# Side-chain swaps at a nanobody interface with TsaE

A protein surface that mixes lysines, nonpolar side chains and exposed loop backbone asks several things of a binder at once. Charges must be accommodated, hydrocarbon covered, and backbone groups given partners in place of the water they lose. Such a site was examined here on the tRNA threonylcarbamoyladenosine biosynthesis protein TsaE from Candidatus Berkelbacteria, with a 112-residue nanobody (VHH) as the binder. All structures and reported effects on binding came from computation, not from experiment.

Target sequence, possibly one domain of the protein: MEIILKNINQSLKFANKITKSIKPGVVVGFIGELGTGKTTIIKQIAKNLGVEENVTSPTFVIYKKYRTKLICDLVHIDAYRMTNNSDIVIKEIIENKDKNIVLIEWADRVKMPKKSIYINIQYDENNKNMRKINYENIN

Starting nanobody: EVQLVESGGGLVQAGGSLRLSCVASGIITDDNILAWYRQPPGNERDWVATIYEERTRYADSVKGRFTVSRDNAKNTLYLQMNSLEPEDTATYYCWDHERQIWGQGTLVTVSS

Residues were numbered sequentially along each chain, without an antibody numbering scheme. The target site comprised helical residues Thr19, Lys20 and Leu49, and loop residues Ile22 to Pro24 and Thr68 to Ile71. Each candidate carried one or more swaps in the nanobody and was compared with the working design, the best obtained up to that point.

## The contacts with target Lys23

For the p.Ile33Tyr variant, predicted affinity declined. Ile33, in the binder's first complementarity-determining region (CDR1), had packed against target Lys23, whose long hydrocarbon stem can suit an aliphatic partner. With tyrosine, the complex could not be modelled with confidence. The rigid ring may have been too bulky, although no contacts were available to confirm this.

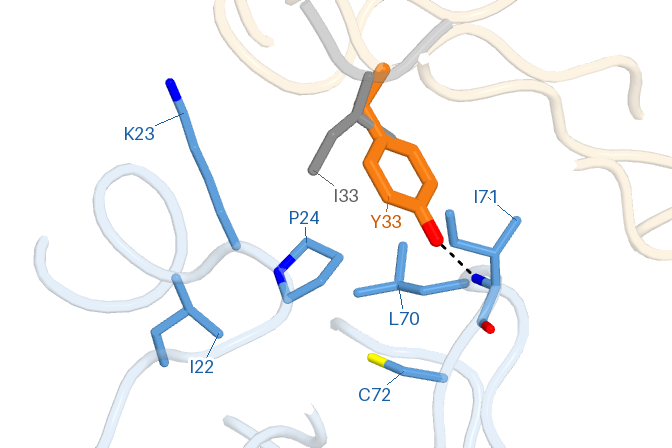
The p.Ile33Tyr swap near target Lys23, Pro24 and Leu70, with the old side chain in gray, the new one in orange and target residues in blue. In every panel, a dashed line is a polar contact in that particular model; the text follows the consensus of the predictions, so the two can differ.

In the computational screen, p.Ile33Phe/p.Glu98Ala was predicted to weaken binding. Both original residues had engaged target Lys23, Ile33 by packing and CDR3 Glu98 through a salt bridge. No reliable binding mode emerged for the variant. The result fitted a poor tolerance of rings at position 33, but the removal of the acid could also have contributed.

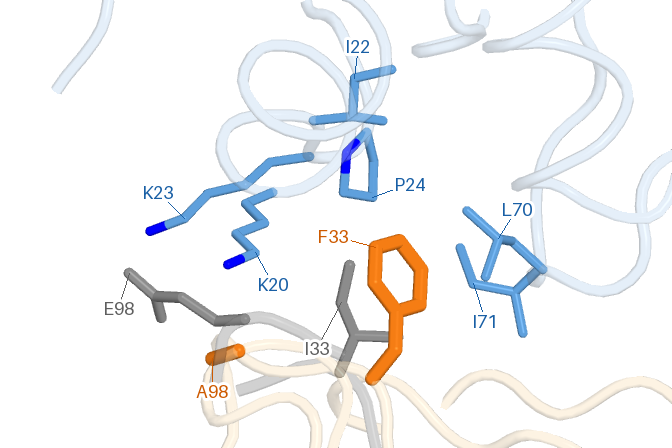
The p.Ile33Phe/p.Glu98Ala swaps, shown with target Lys20, Lys23 and Leu70.

## CDR2 around target Ile71

The prediction for p.Thr56Val was enhanced binding, and this candidate became the working design. The CDR2 threonine had only grazed target Ile71, and valine did the same. Exchanging a hydroxyl for a methyl group may have favored the local conformation, but the contacts did not explain the gain.

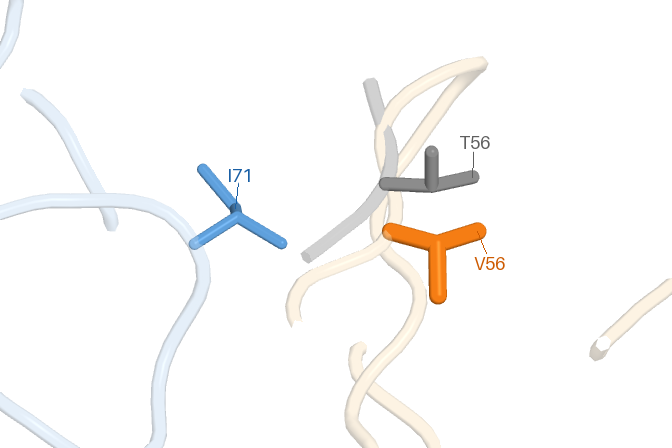
The p.Thr56Val swap beside target Ile71.

With p.Tyr52Asn, modelled affinity fell sharply. The CDR2 tyrosine had lain against target Pro24 and Ile71, bridging the two loops of the site, whereas the asparagine variant could not be placed reliably. A small polar amide was probably a poor substitute for a broad ring over these nonpolar residues.

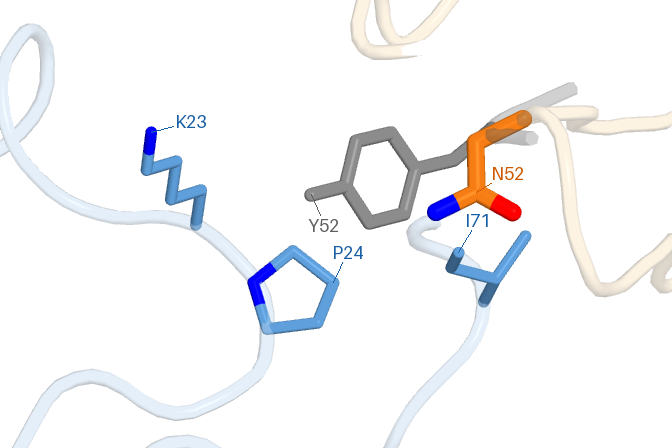
The p.Tyr52Asn swap, shown with target Lys23, Pro24 and Ile71.

The p.Arg55Ile swap was predicted to leave binding essentially unchanged and was not retained. Both arginine and isoleucine packed against target Ile71 from this CDR2 position. Hydrocarbon of either shape apparently sufficed for the contact, with no advantage from a wholly nonpolar side chain.

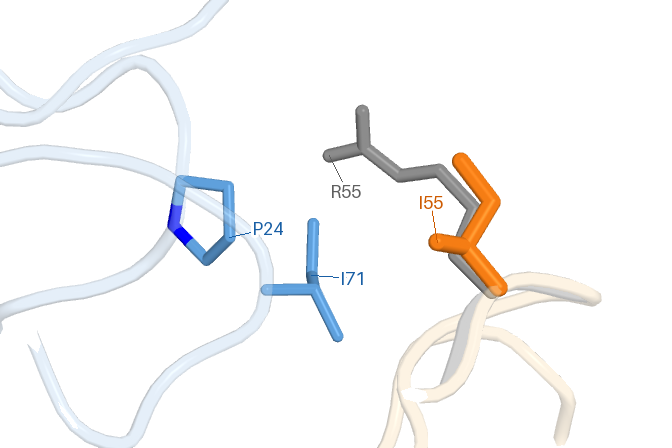
The p.Arg55Ile swap near target Pro24 and Ile71.

For p.Arg55Lys, the computed call was stronger binding, and the swap joined Val56 in the working design. Lysine kept both the positive charge of arginine and its packing on target Ile71. Its slimmer end group may have been easier to accommodate, but all three residues tried here made the same contact, which left the preference unexplained.

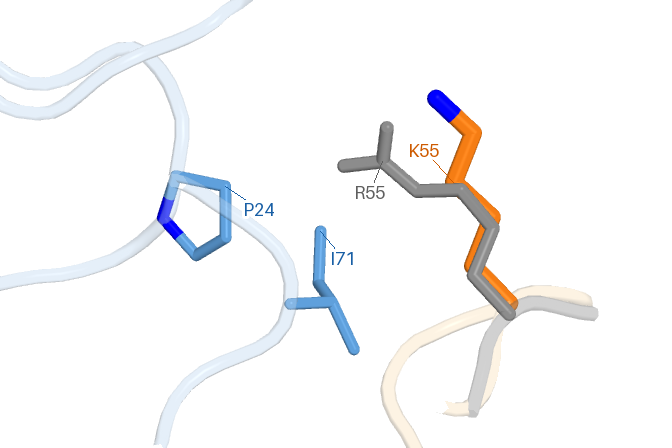
The p.Arg55Lys swap near target Pro24 and Ile71.

Predicted affinity improved for the p.Tyr58Trp variant, which was carried forward. Both residues at this CDR2 position made a backbone hydrogen bond to target Arg67, an interaction that does not require a particular side chain. Next door, binder Arg57 lost a hydrogen bond to the backbone of target Leu70. Nothing in these contacts accounted for the improvement, so any benefit of the larger ring was probably indirect.

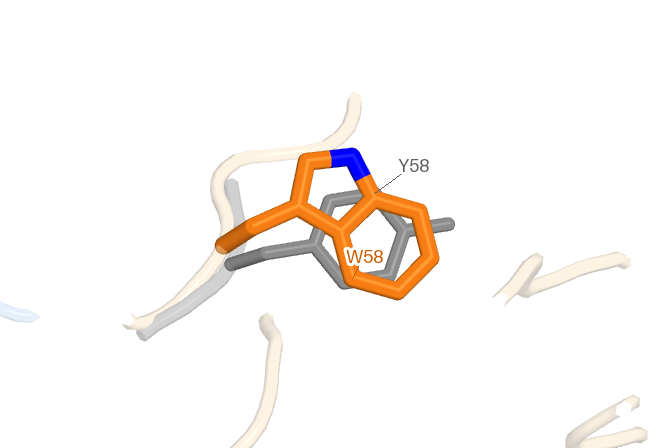
The p.Tyr58Trp swap, with no target residue close enough to be drawn.

## The loop backbone and the nonpolar residues beside it

The screen predicted that p.Arg57Gln/p.Glu98Gln would strengthen binding, and both swaps entered the working design. In the preceding model, CDR2 Arg57 had packed on target Arg67, Leu70, Ile71 and Cys72 and hydrogen-bonded to the backbone of Thr68 and Cys72. It had also formed a salt bridge with target Asp73, while lying close to the like charge of Arg67. Gln57 instead hydrogen-bonded to the backbone of Thr68, Leu70 and Ile71 and packed on Lys69 and Ile71. A neutral amide, able both to donate and to accept hydrogen bonds, plausibly suited this backbone while avoiding repulsion.

In the same candidate, Gln98 gave up the salt bridge and packing that glutamate had made with target Lys23, and only brushed Lys20. Binder Ile33 and His97 gained packing on target Leu70, while binder Thr50 lost it. Two hydrogen bonds involving backbone also disappeared, from binder Asp31 to target Lys23 and from framework Trp47 to target Lys69. Neither swap was tested alone, so the gain could be assigned only to the pair.

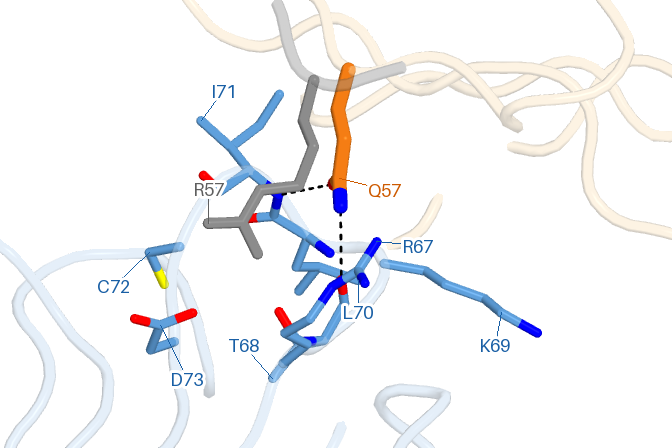
The p.Arg57Gln swap beside the target segment from Arg67 to Asp73.

The predicted effect of p.His97Phe was reduced binding. His97, in CDR3, had hydrogen-bonded to the backbone of target Thr19 and Ile22 while packing on Leu70. Phenylalanine packed on Thr19, Leu49 and Leu70 but had no polar ring atoms to make those bonds, and binder Ile33 lost its contact with Leu70. The wider nonpolar contact apparently did not compensate for these changes.

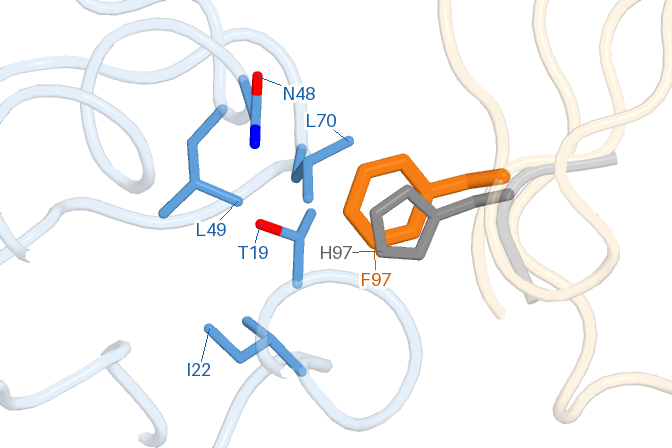
The p.His97Phe swap among target Thr19, Ile22, Leu49 and Leu70.

For the p.Thr50Gln variant, computed affinity declined steeply. Thr50, in CDR2, had hydrogen-bonded to the backbone of target Lys69 and packed on Ile71. The glutamine variant gave no dependable model of the complex. Although an amide can form hydrogen bonds, this longer side chain may not have fitted so close to the loop.

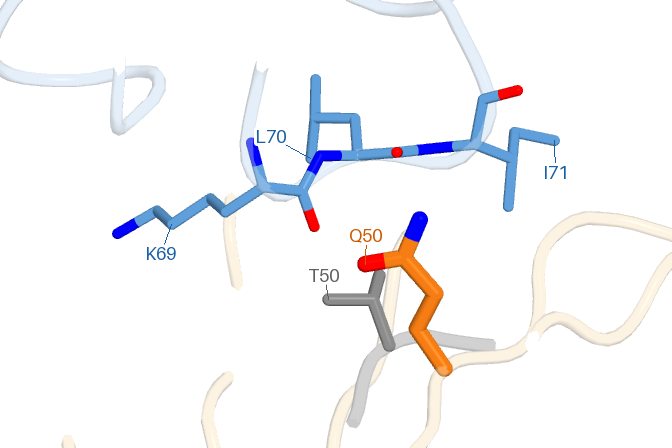
The p.Thr50Gln swap near target Lys69, Leu70 and Ile71.

The p.Thr50Val swap was predicted to weaken binding greatly. Valine preserved the packing on target Ile71 but lost the hydrogen bond to the Lys69 backbone, and binder Gln57 no longer packed on Lys69. Because valine and threonine are nearly identical in shape, the comparison pointed to the hydroxyl. The same exchange had been favorable at position 56, where no hydrogen bond to the target was at stake.

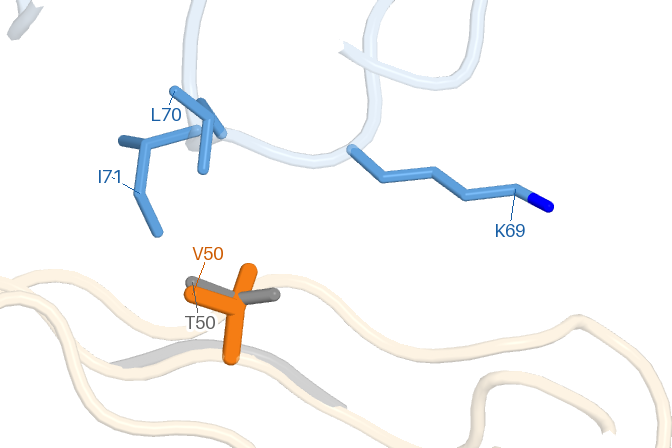
The p.Thr50Val swap near target Lys69, Leu70 and Ile71.

For p.His97Tyr, the prediction was weaker binding. Like histidine, tyrosine hydrogen-bonded to the backbone of target Thr19 and Ile22 and packed on Leu70, and it added packing on Thr19. Missing hydrogen bonds therefore could not explain both aromatic replacements. What they shared was a larger ring and the loss of contact between binder Ile33 and target Leu70, suggesting that extra bulk disturbed the neighboring fit.

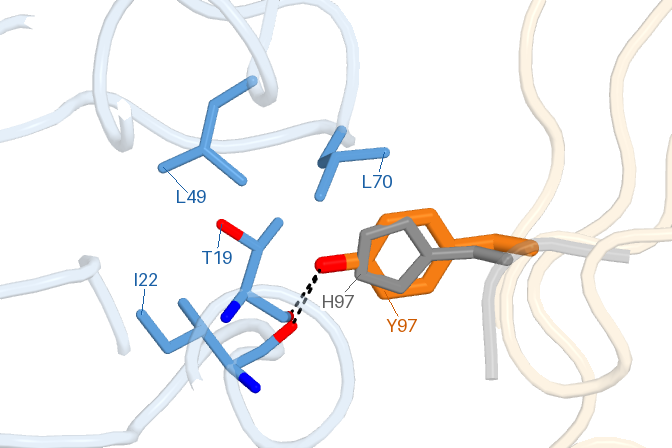
The p.His97Tyr swap among target Thr19, Ile22, Leu49 and Leu70.

Modelled affinity dropped markedly with p.Tyr52His. Histidine still packed on target Pro24 but lacked the contact that tyrosine had made with Ile71. The smaller, more polar ring seemed unable to cover both loops.

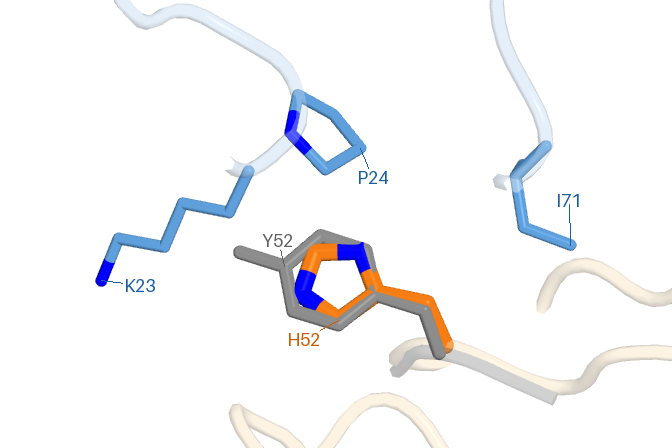
The p.Tyr52His swap, shown with target Lys23, Pro24 and Ile71.

In the screen, p.His97Ser/p.Gln100Asp was predicted to weaken binding severely. These CDR3 swaps replaced the histidine that engaged target Thr19, Ile22 and Leu70 and the glutamine that packed on target Lys20. No trustworthy arrangement of the complex resulted. Serine may have been too short to make the histidine's contacts, and any attraction between aspartate and Lys20 did not rescue the candidate, but the two effects could not be separated.

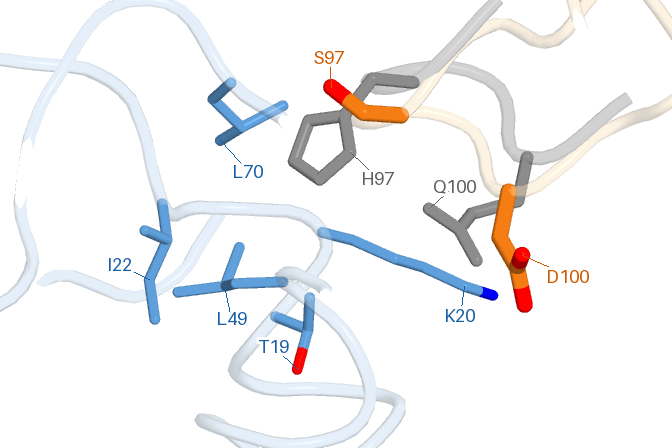
The p.His97Ser/p.Gln100Asp swaps, shown with target Thr19, Lys20, Ile22 and Leu70.

The computed call for p.Tyr52Phe/p.His97Tyr was a large loss of binding. Phe52 kept the contact with target Pro24 but lost Ile71. Tyr97 retained the backbone hydrogen bonds to Thr19 and Ile22 and packed on Thr19, Leu49 and Leu70, while binder Ile33 again lost Leu70. Since p.His97Tyr alone had been less damaging, p.Tyr52Phe probably added to the penalty. Even removing the tyrosine hydroxyl thus appeared to compromise the fit against Ile71, at least in this combination.

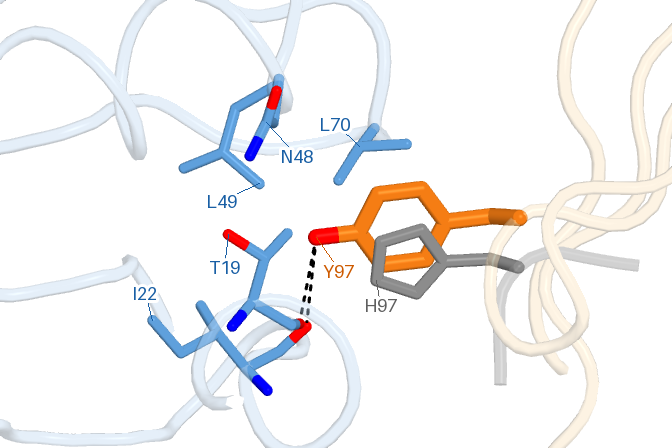
The p.His97Tyr swap among target Thr19, Ile22, Asn48, Leu49 and Leu70.

For the p.His97Gly variant, predicted affinity fell substantially. Glycine removed the side chain that had linked the target's Thr19 and Ile22 backbone with Leu70, and the binder could not be positioned with confidence. It may also have made CDR3 more flexible. Removing the ring was costlier than enlarging it, suggesting that this space needed to be filled.

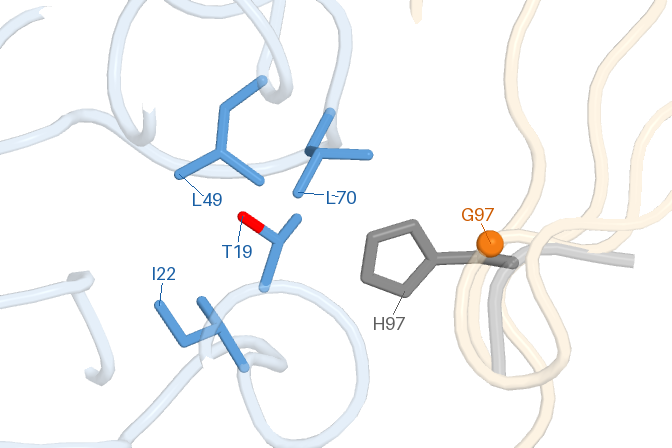
The p.His97Gly swap among target Thr19, Ile22, Leu49 and Leu70.

The p.Thr50Ala swap was predicted to weaken binding considerably. Alanine still packed on target Ile71 but, like valine, lost the hydrogen bond to the Lys69 backbone. Together with the glutamine result, this suggested a need for a hydrogen-bonding group on a short side chain.

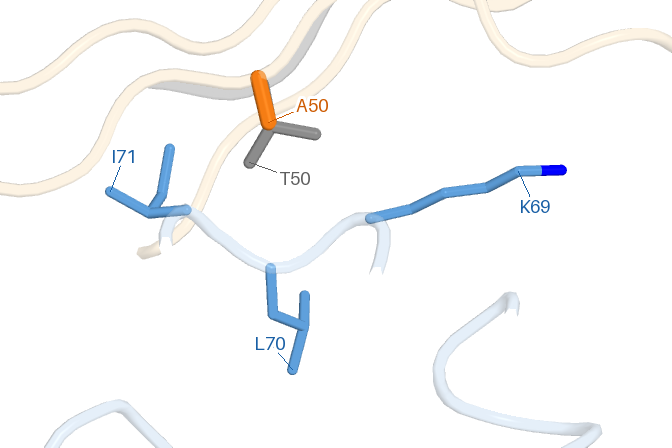
The p.Thr50Ala swap near target Lys69, Leu70 and Ile71.

## The resulting interface

The best design overall was p.Arg55Lys/p.Thr56Val/p.Arg57Gln/p.Tyr58Trp/p.Glu98Gln. It was predicted to bind far better than the starting nanobody, although its modelled interface was only moderately confident.

Its sequence was: EVQLVESGGGLVQAGGSLRLSCVASGIITDDNILAWYRQPPGNERDWVATIYEEKVQWADSVKGRFTVSRDNAKNTLYLQMNSLEPEDTATYYCWDHQRQIWGQGTLVTVSS

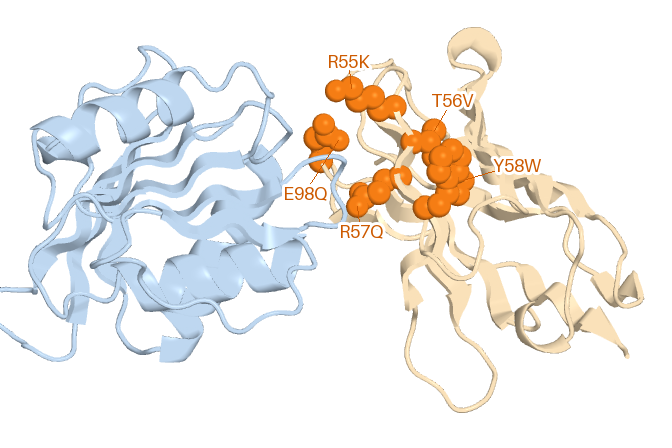
The whole final complex, with the target in pale blue, the binder in pale orange and the side chains that differ from the start as orange spheres.

The predictions favored three binder residues that were sensitive to every replacement tried. Thr50 offered a compact hydroxyl-bearing side chain to the backbone of target Lys69. Tyr52 spanned target Pro24 and Ile71. His97 supplied a modestly sized polar ring that bonded to the Thr19 and Ile22 backbone while resting on Leu70.

Around them, the models favored aliphatic Ile33 against target Lys23 and Leu70, and neutral Gln57 along the Thr68 to Ile71 backbone, the latter tested only together with Gln98. Lys55, Val56 and Trp58 were preferred for reasons the contacts did not reveal. The salt bridge from binder Asp31 to target Lys23 and the packing of Trp47 on Lys69 and Gln100 on Lys20 remained, but none was tested in isolation. The predictions argued against rings at position 33, longer or nonpolar side chains at 50, replacements at 52 that give up Ile71, and either larger rings or very small residues at 97.